Mutations at the interface between an antibody Fv and ribosomal protein uL29

The target was bacterial uL29, a protein of the large ribosomal subunit. The site on it was mostly helical, comprising the N-terminus, an acid-rich stretch that follows it, and a helical patch further along the chain. All structures and effects described here were predicted, and none rests on a binding measurement.

Target sequence: MVSMNDIRDMDEEQMEATLKECYQQLFRLKVKAQTDRLDQPSELSRNRKLVARIKTVQSERRNAAAKAEPQVETQAEAEA

Starting Fv: VH: QVQLQESGPGLVKPSETLSLTCTVSGGSISSYMIRLTWIRQSPGKGLEWIGHIYSDGKTSYNPSLKSRLTISIDTSKTQFSLKLSSVTAADTAIYYCVRKDILTVADIWGQGTMVTVSS VL: DIQMTQSPSSLSASVGDRVTITCQASQDIRNRLNWYQQKPGKAPKLLIYDASSLQTGVPSRFSGSGSGTDFTFTISSLQPEDIATYFCQHHSRKGSAFGGGTKVEIK

Structure prediction before any mutation:
């Protein structure tokens, strides 16, 4: 359903803003469910999937940034 | 139901600026999940991507048009626009606006508007 | 610049035939390829995204495959309502390019 390519095209600012929108929407949908007014349960699932996929891309970028750092300096500091 | 409608002059003189507006009804364009795109189609030819804009104003433009091109957004009017300066006959086309919702992968197109560049 | 070379430019087939259309990208685009259907006088309609993912509401006789530079679009059993022009599209945040289109007709 949600395209990973669309998410990988986001910059960090867009990802954080999108997460905030998703959390606000999830809260609104939870309130609707408590009042028996939730008409579109697939909307809840879509928001949850989008959050999970944005978190995955954020994790991938953190891991890539860690690999790009010089490893020689890290070893020298540990010995010091 | 989200609907898009292109509007603007159907005839533009060479060397002038082509200006189009896309009005979005039945949905918001202020979400960071929304990508807004201009695409054109020349008579008898295929489709050409012009550029896109997000609700934060960040844009990407087709390199062949970039020097003449501005795409802008007005979230309060639920509109986004296209300006293409110094037009020639090569800019004659049907112009489409497109709204992509990343959450639903929904891809909603306007019906298109014909723009003719002629002296 | 990524260029999309689509073939054939047109084809004719009988109802029930398997139809295959190809697109080749000028460089590796991973799975960043969409397929569109356009009927005369109408805006294009997205059928396949990310090379092989079927859009909601699109009949299962439509499919896509491939990655890298070579992509294939298939109609497993051609129907009369499938008369249209089909386009591939590469898309990323940096830009987008369309193939030249394939006009599909019924014999």
């Amino acid at each position: 359903m949600v395209s990973m390519n669309d998410i990988r095209d986001m910059d960090e600012e867009q990802m954080e803003a999108t997460l905030k929108e998703c959390y606000q929407q999830l809260f609104r949908l939870k309130v609707k469910a408590q009042t028996d007014r939730l008409d579109q349960p697939s909307e809840l699932s879509r928001n949850r999937k989008l959050v999970a996929r944005i978190k995955t891309v954020q994790s991938e970028r953190r891991n890539a940034a860690a690999k790009a750092e010089p490893q020689v300096e890290t070893q020298a500091e540990a010995e010091a | 139901q989200v609907q898009l409608q292109e509007s603007g002059p159907g005839l533009v003189k060479p060397s002038e600026t082509l200006s189009l507006t896309c009005t979005v009804s039945g949905g918001s364009i202020s979400s960071y999940m929304i990508r807004l795109t201009w695409i054109r189609q020349s008579p008898g030819k295929g489709l050409e991507w012009i550029g896109h804009i997000y609700s934060d104003g960040k844009t990407s433009y087709n390199p062949s048009l970039k020097s003449r091109l501005t795409i802008s957004i007005d979230t309060s009017k639920t509109q986004f626009s296209l300006k293409l300066s110094s037009v020639t006959a090569a800019d004659t086309a049907i112009y489409y606006c497109v709204r992509k919702d990343i959450l639903t992968v929904a891809d909603i197109w306007g019906q298109g508007t014909m723009v003719t560049v002629s002296s | 610049d990524i260029q999309m070379t689509q073939s054939p430019s047109s084809l004719s087939a009988s109802v029930g035939d398997r139809v295959t259309i190809t697109c080749q990208a000028s460089q590796d685009i991973r799975n960043r390829l969409n397929w569109y259907q356009q009927k005369p006088g109408k805006a294009p309609k997205l059928l396949i995204y990310d090379a092989s993912s079927l859009q909601t509401g699109v009949p299962s006789r439509f499919s896509g495959s491939g990655s890298g530079t070579d992509f294939t679009f298939t109609i497993s059993s051609l129907q009369p309502e499938d008369i249209a022009t089909y386009f591939c599209q590469h898309h990323s945040r940096k830009g987008s390019a369309f193939g030249g289109g394939t006009k599909v007709e019924i014999k």

Binder residues are marked HC for the heavy chain or LC for the light chain, and unmarked residues belong to the target. Numbering runs sequentially along each chain and follows no antibody scheme. Each mutant was made from, and compared with, the best design so far, and its mutations were carried forward only where stated.

Given LC R32Y, the binder was predicted to bind the target worse. The CDR-L1 arginine had rested against N5 and formed a salt bridge with D9. Tyrosine touched both residues but offered no charge, and HC R35 switched its salt bridge from D6 to D9. Packing alone therefore seemed a poor substitute for a cation at this position.

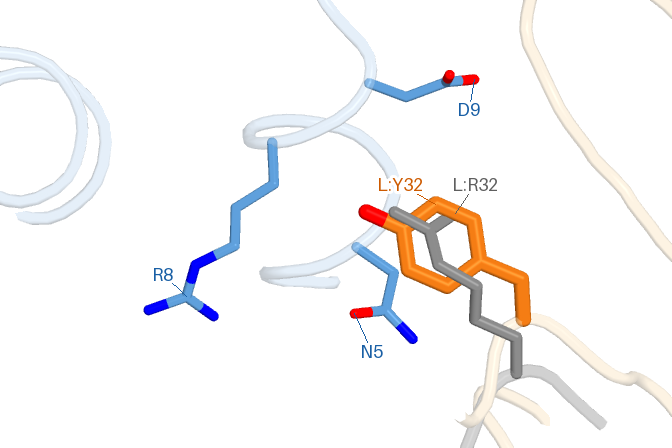
LC R32Y, with the old side chain in gray, the new one in orange, and target residues N5, R8 and D9 in blue. Only one of the repeated predictions is pictured each time, with dashes for its possible hydrogen bonds; the text follows the consensus of the predictions, so the two can differ.

When HC Y32F was made in CDR-H1, predicted binding stayed about the same. Phenylalanine still lay against Q14, A17 and E21 and also reached T18, keeping the backbone hydrogen bond to E21 while losing that to Q14. The tyrosine hydroxyl apparently contributed little.

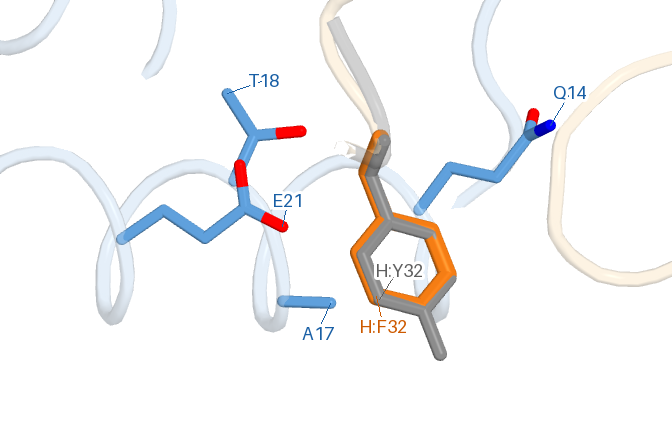
HC Y32F beside target residues Q14, A17, T18 and E21.

Swapping in HC V105E + LC R32H gave a far weaker predicted binder. The mutant could not be placed reliably on the target, so its contacts were unknown. A carboxylate had replaced the CDR-H3 valine that lay against the nonpolar M1 and V2, and a mostly neutral histidine had replaced the arginine paired with D9. Either change, or both, could have been responsible.

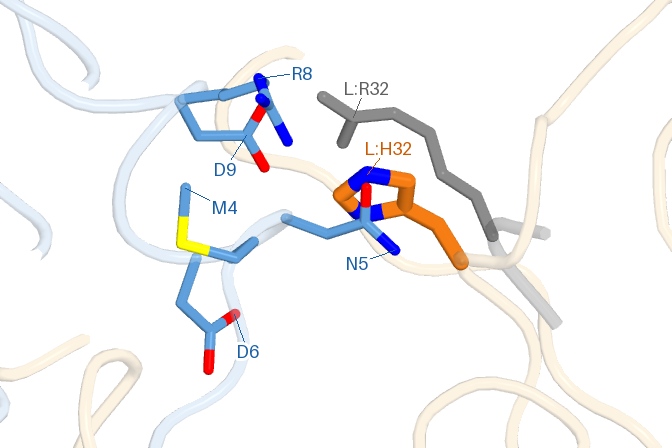
LC R32H, superimposed on the earlier design's pose, near target residues N5, D6, R8 and D9.

For the binder carrying HC I102Y + LC Y49L, the computed association was on par with the best design so far. The CDR-H3 tyrosine covered D6 and M10 as isoleucine had. The framework leucine stayed against S3 but, lacking a hydroxyl, lost the hydrogen bond to the M1 backbone. Both positions appeared tolerant, although opposing effects could have cancelled.

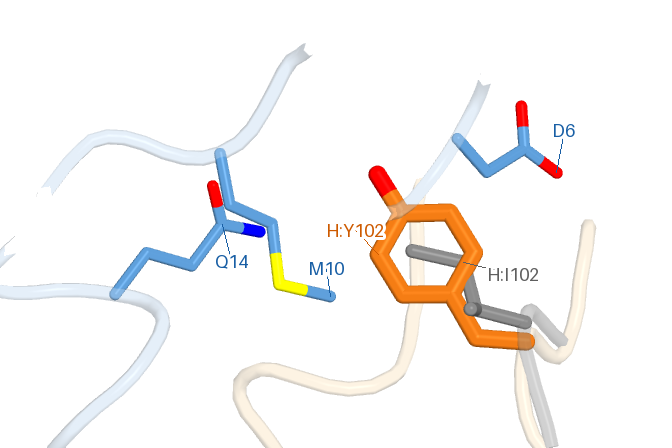
HC I102Y with target residues D6, M10 and Q14.

With HC S31K + LC D50N, the Fv was expected to bind far worse. The CDR-H1 serine had hydrogen-bonded to E21, and the CDR-L2 aspartate to S3 and N5. Asparagine is generally a weaker acceptor than aspartate, and lysine is much longer than serine, but no dependable bound structure emerged and the two effects could not be separated.

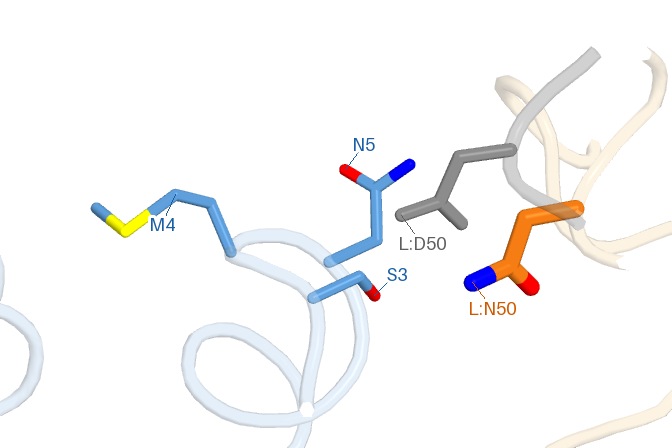
LC D50N beside target residues S3, M4 and N5.

When HC K58R + HC I102A was introduced, predicted binding went down. The CDR-H2 arginine preserved the lysine's salt bridges with D11 and E13, whereas alanine still touched D6 but no longer reached M10. Lost nonpolar packing was a plausible cause, though neither mutation was tested alone and the neighbours also shifted: HC M33 met M10, and HC R35 turned from D6 to D9.

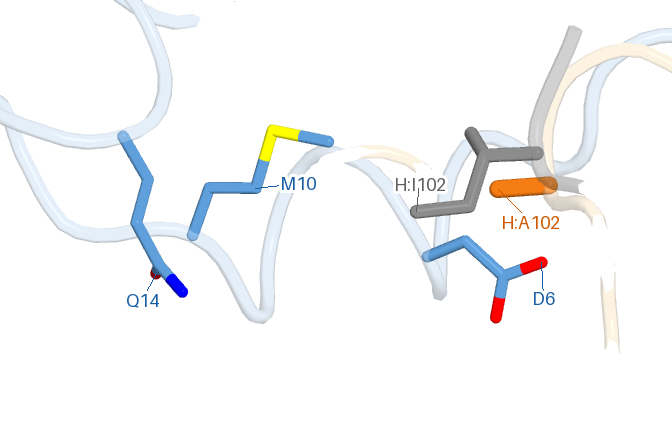
HC I102A with target residues D6, M10 and Q14.

Substituting LC R93M left a weaker binder in the prediction. Methionine kept the CDR-L3 arginine's packing against D9 and the hydrogen bond made through its own backbone, but lost the bonds to Q14 and to the D9 backbone. HC Y32 also lost its hold on Q14. The position seemed to need the hydrogen-bond donors of a guanidinium group as well as length.

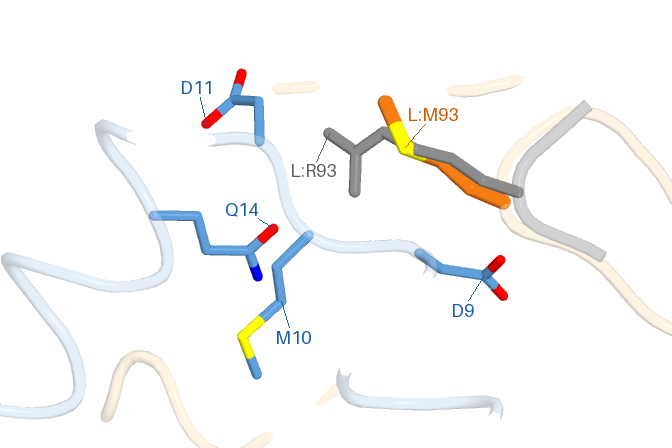
LC R93M among target residues D9, M10, D11 and Q14.

For the HC S31N mutant, the modelled association roughly matched the best design so far. Asparagine only grazed E21, to which serine had hydrogen-bonded, and nearby heavy-chain residues exchanged some packing partners. Either that bond mattered little or the rearrangement compensated for it.

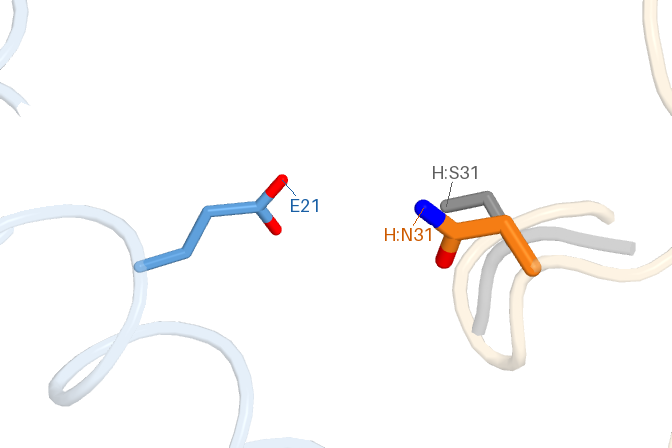
HC S31N near target residue E21, with the earlier binder superimposed on the mutant's pose.

Given HC T104Y, the binder was predicted to bind much as before. The CDR-H3 tyrosine retained the threonine's contact with R46 and added a hydrogen bond to E43. The extra bond brought no evident benefit, perhaps because it merely replaced bonds to water.

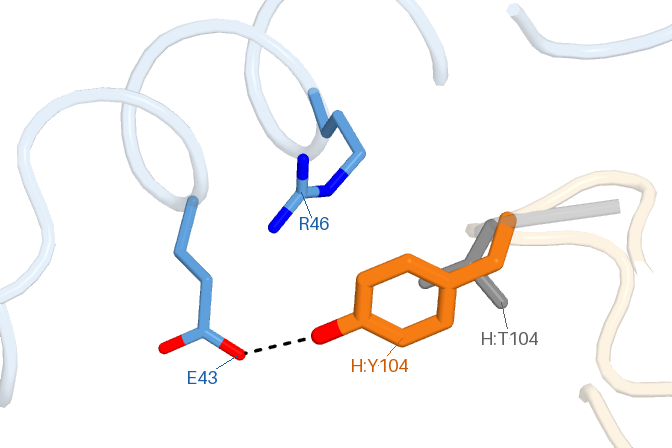
HC T104Y beside target residues E43 and R46.

When HC L103E + LC R32S was made, computed binding fell steeply, and the mutant's position on the target was uncertain. The CDR-H3 leucine had nestled against R46, N47 and L50. Glutamate might have paired with R46 but would suit the nonpolar L50 poorly, while serine could not keep the salt bridge with D9. The share of each mutation remained unresolved.

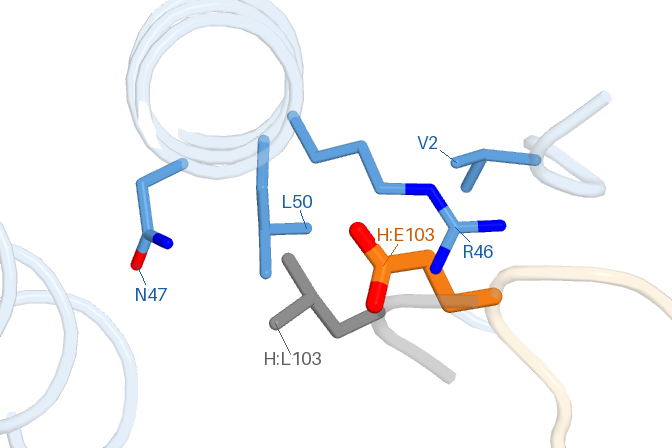
HC L103E with target residues V2, R46, N47 and L50.

Swapping in LC S92L produced a weaker predicted binder. This CDR-L3 serine had made only marginal contact with D9, and the mutant had no trustworthy bound arrangement, so the contacts did not explain the result.

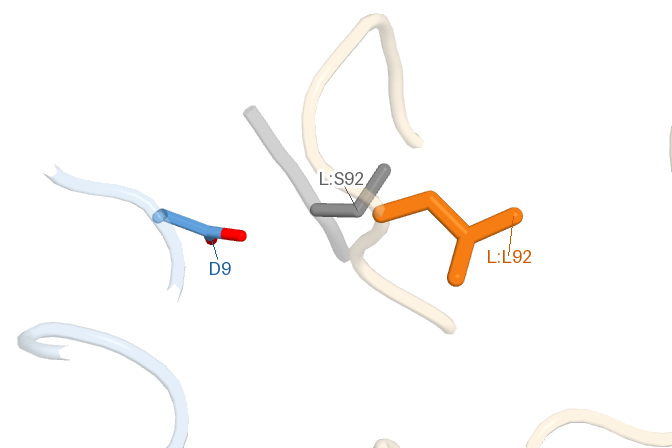
LC S92L, superimposed on the earlier design's pose, near target residue D9.

For the binder carrying LC N31H, the predicted association was disfavored relative to the best design so far. The CDR-L1 asparagine had hydrogen-bonded to N5, whereas histidine did so only through its backbone. LC Y49 also left S3, and LC R93 lost its bond to the D9 backbone, suggesting that the larger ring unsettled its surroundings.

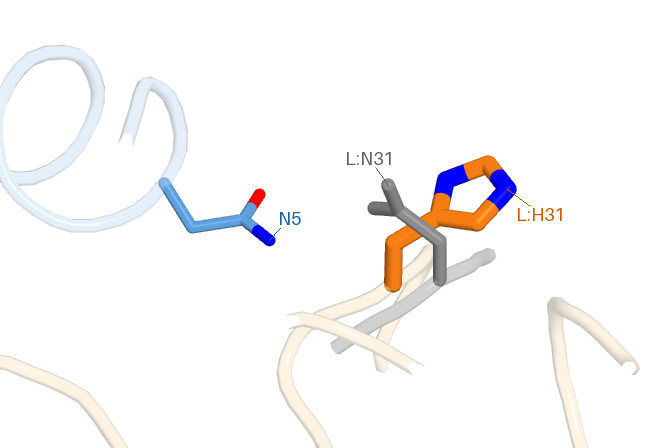
LC N31H beside target residue N5.

With HC Y32R, the Fv was expected to bind the target better. Tyrosine had lain along Q14, A17 and E21, while arginine lay against E13 and Q14 and formed a salt bridge with E13. HC M33 gained contact with Q14 and A17, and HC L103 a backbone hydrogen bond to R46, although HC S31 lost its bond to E21 and HC K58 its bridge to E13. Since phenylalanine had changed little, a flexible cation probably suited this acidic helix better than an aromatic ring. The mutation was carried forward.

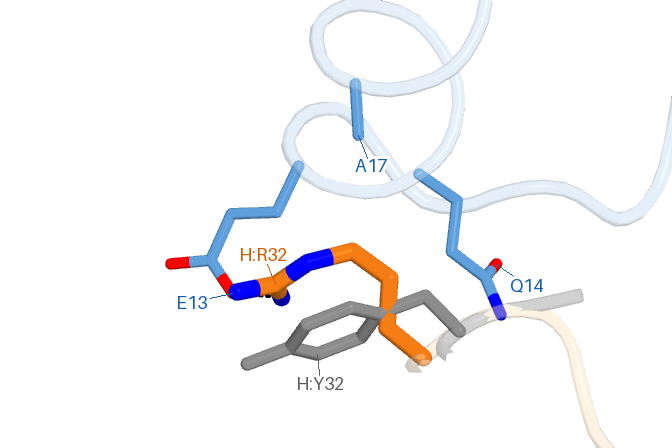
HC Y32R near target residues E13, Q14 and A17, with the earlier binder superimposed on the mutant's pose.

When LC D50L was introduced, predicted binding dropped sharply. The complex could not be modelled with confidence, but a leucine side chain cannot reproduce the aspartate's hydrogen bonds to S3 and N5. This single mutation suggested that those bonds were important, in keeping with the earlier mutant that contained LC D50N.

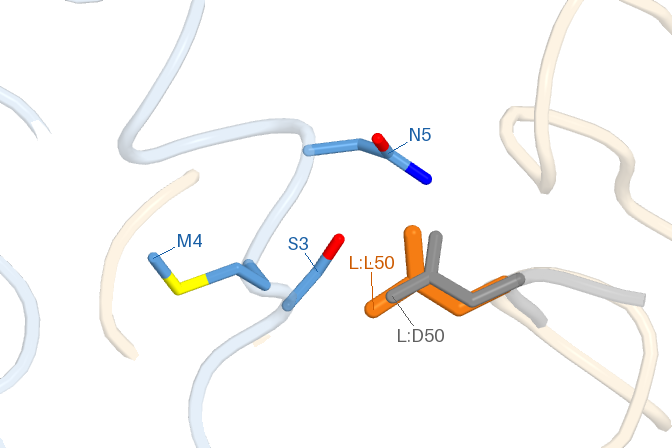
LC D50L, superimposed on the earlier design's pose, near target residues S3, M4 and N5.

Substituting LC N31S + LC R93K yielded a weaker binder in the model. Serine still hydrogen-bonded to N5 and added a backbone bond to it. Lysine, despite its charge, lost the bonds to Q14 and the D9 backbone, along with a salt bridge that arginine made with D11 in the best design so far. The resemblance to LC R93M pointed toward the lysine, without excluding an effect of the serine.

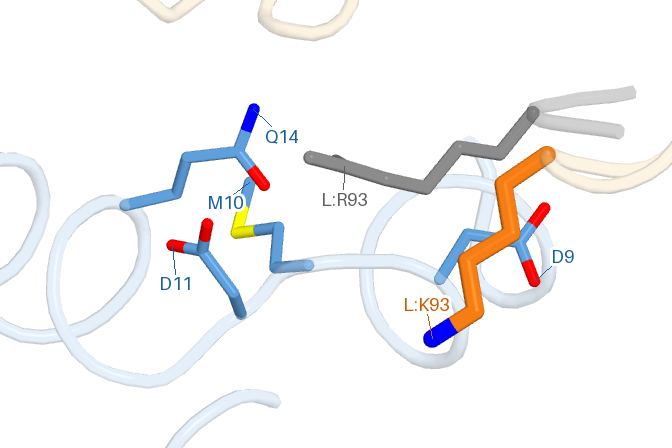
LC R93K among target residues D9, M10, D11 and Q14.

For the binder carrying HC R35Y + HC K100R, the computed association was favored over the best design so far, and both mutations were kept. The original residues, in CDR-H1 and CDR-H3 respectively, had each formed a salt bridge with D6. Afterwards HC R100 held that pairing and HC Y35 scarcely reached D6. HC S31 regained its bond to E21, and HC R32 gave up its bridge with E13 for contact with T18 and a backbone bond to E21. One arginine may have served D6 better than two competing cations, but neither mutation could be credited alone.

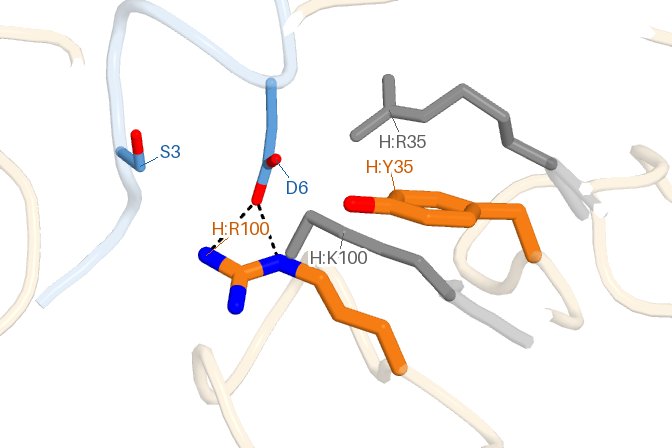
HC R35Y + HC K100R beside target residues S3 and D6.

The best design overall carried HC Y32R + HC R35Y + HC K100R and an unchanged light chain. It was predicted to bind far better than the starting Fv, with moderate confidence in the modelled interface.

Final Fv: VH: QVQLQESGPGLVKPSETLSLTCTVSGGSISSRMIYLTWIRQSPGKGLEWIGHIYSDGKTSYNPSLKSRLTISIDTSKTQFSLKLSSVTAADTAIYYCVRRDILTVADIWGQGTMVTVSS VL: DIQMTQSPSSLSASVGDRVTITCQASQDIRNRLNWYQQKPGKAPKLLIYDASSLQTGVPSRFSGSGSGTDFTFTISSLQPEDIATYFCQHHSRKGSAFGGGTKVEIK

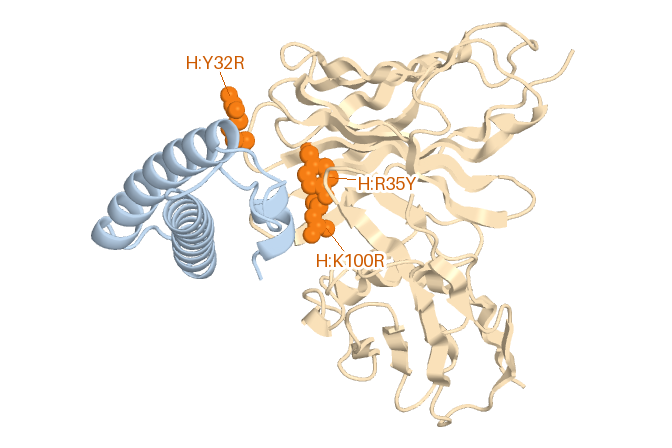
The whole final complex, with the target in pale blue, the binder in pale orange, and the side chains that differ from the start as orange spheres.

Taken together, the predictions favored a binder that met the target's acidic stretch with well-placed cations: HC R100 at D6, LC R32 at D9, HC K58 at D11 and E13, and LC R93 hydrogen-bonding to D9 and Q14. HC R100 was favored in combination with HC Y35. HC R32 was preferred to an aromatic residue, although its salt bridge with E13 did not persist in the final design. Near S3 and N5, the predictions favored the short polar side chains of LC D50 and LC N31. Nonpolar side chains completed the interface, with HC V105 at M1 and V2, HC I102 at M10, and HC M33 and HC L103 around L50.

The clearest changes to avoid were a hydrophobic replacement for LC D50, removal of LC R32 or LC R93, and added bulk at LC N31 or LC S92. Placing glutamate at HC L103 or HC V105 and shortening HC I102 also looked unfavorable, though these were tested only alongside other mutations. HC S31 and HC T104 each tolerated a larger neutral side chain without predicted gain.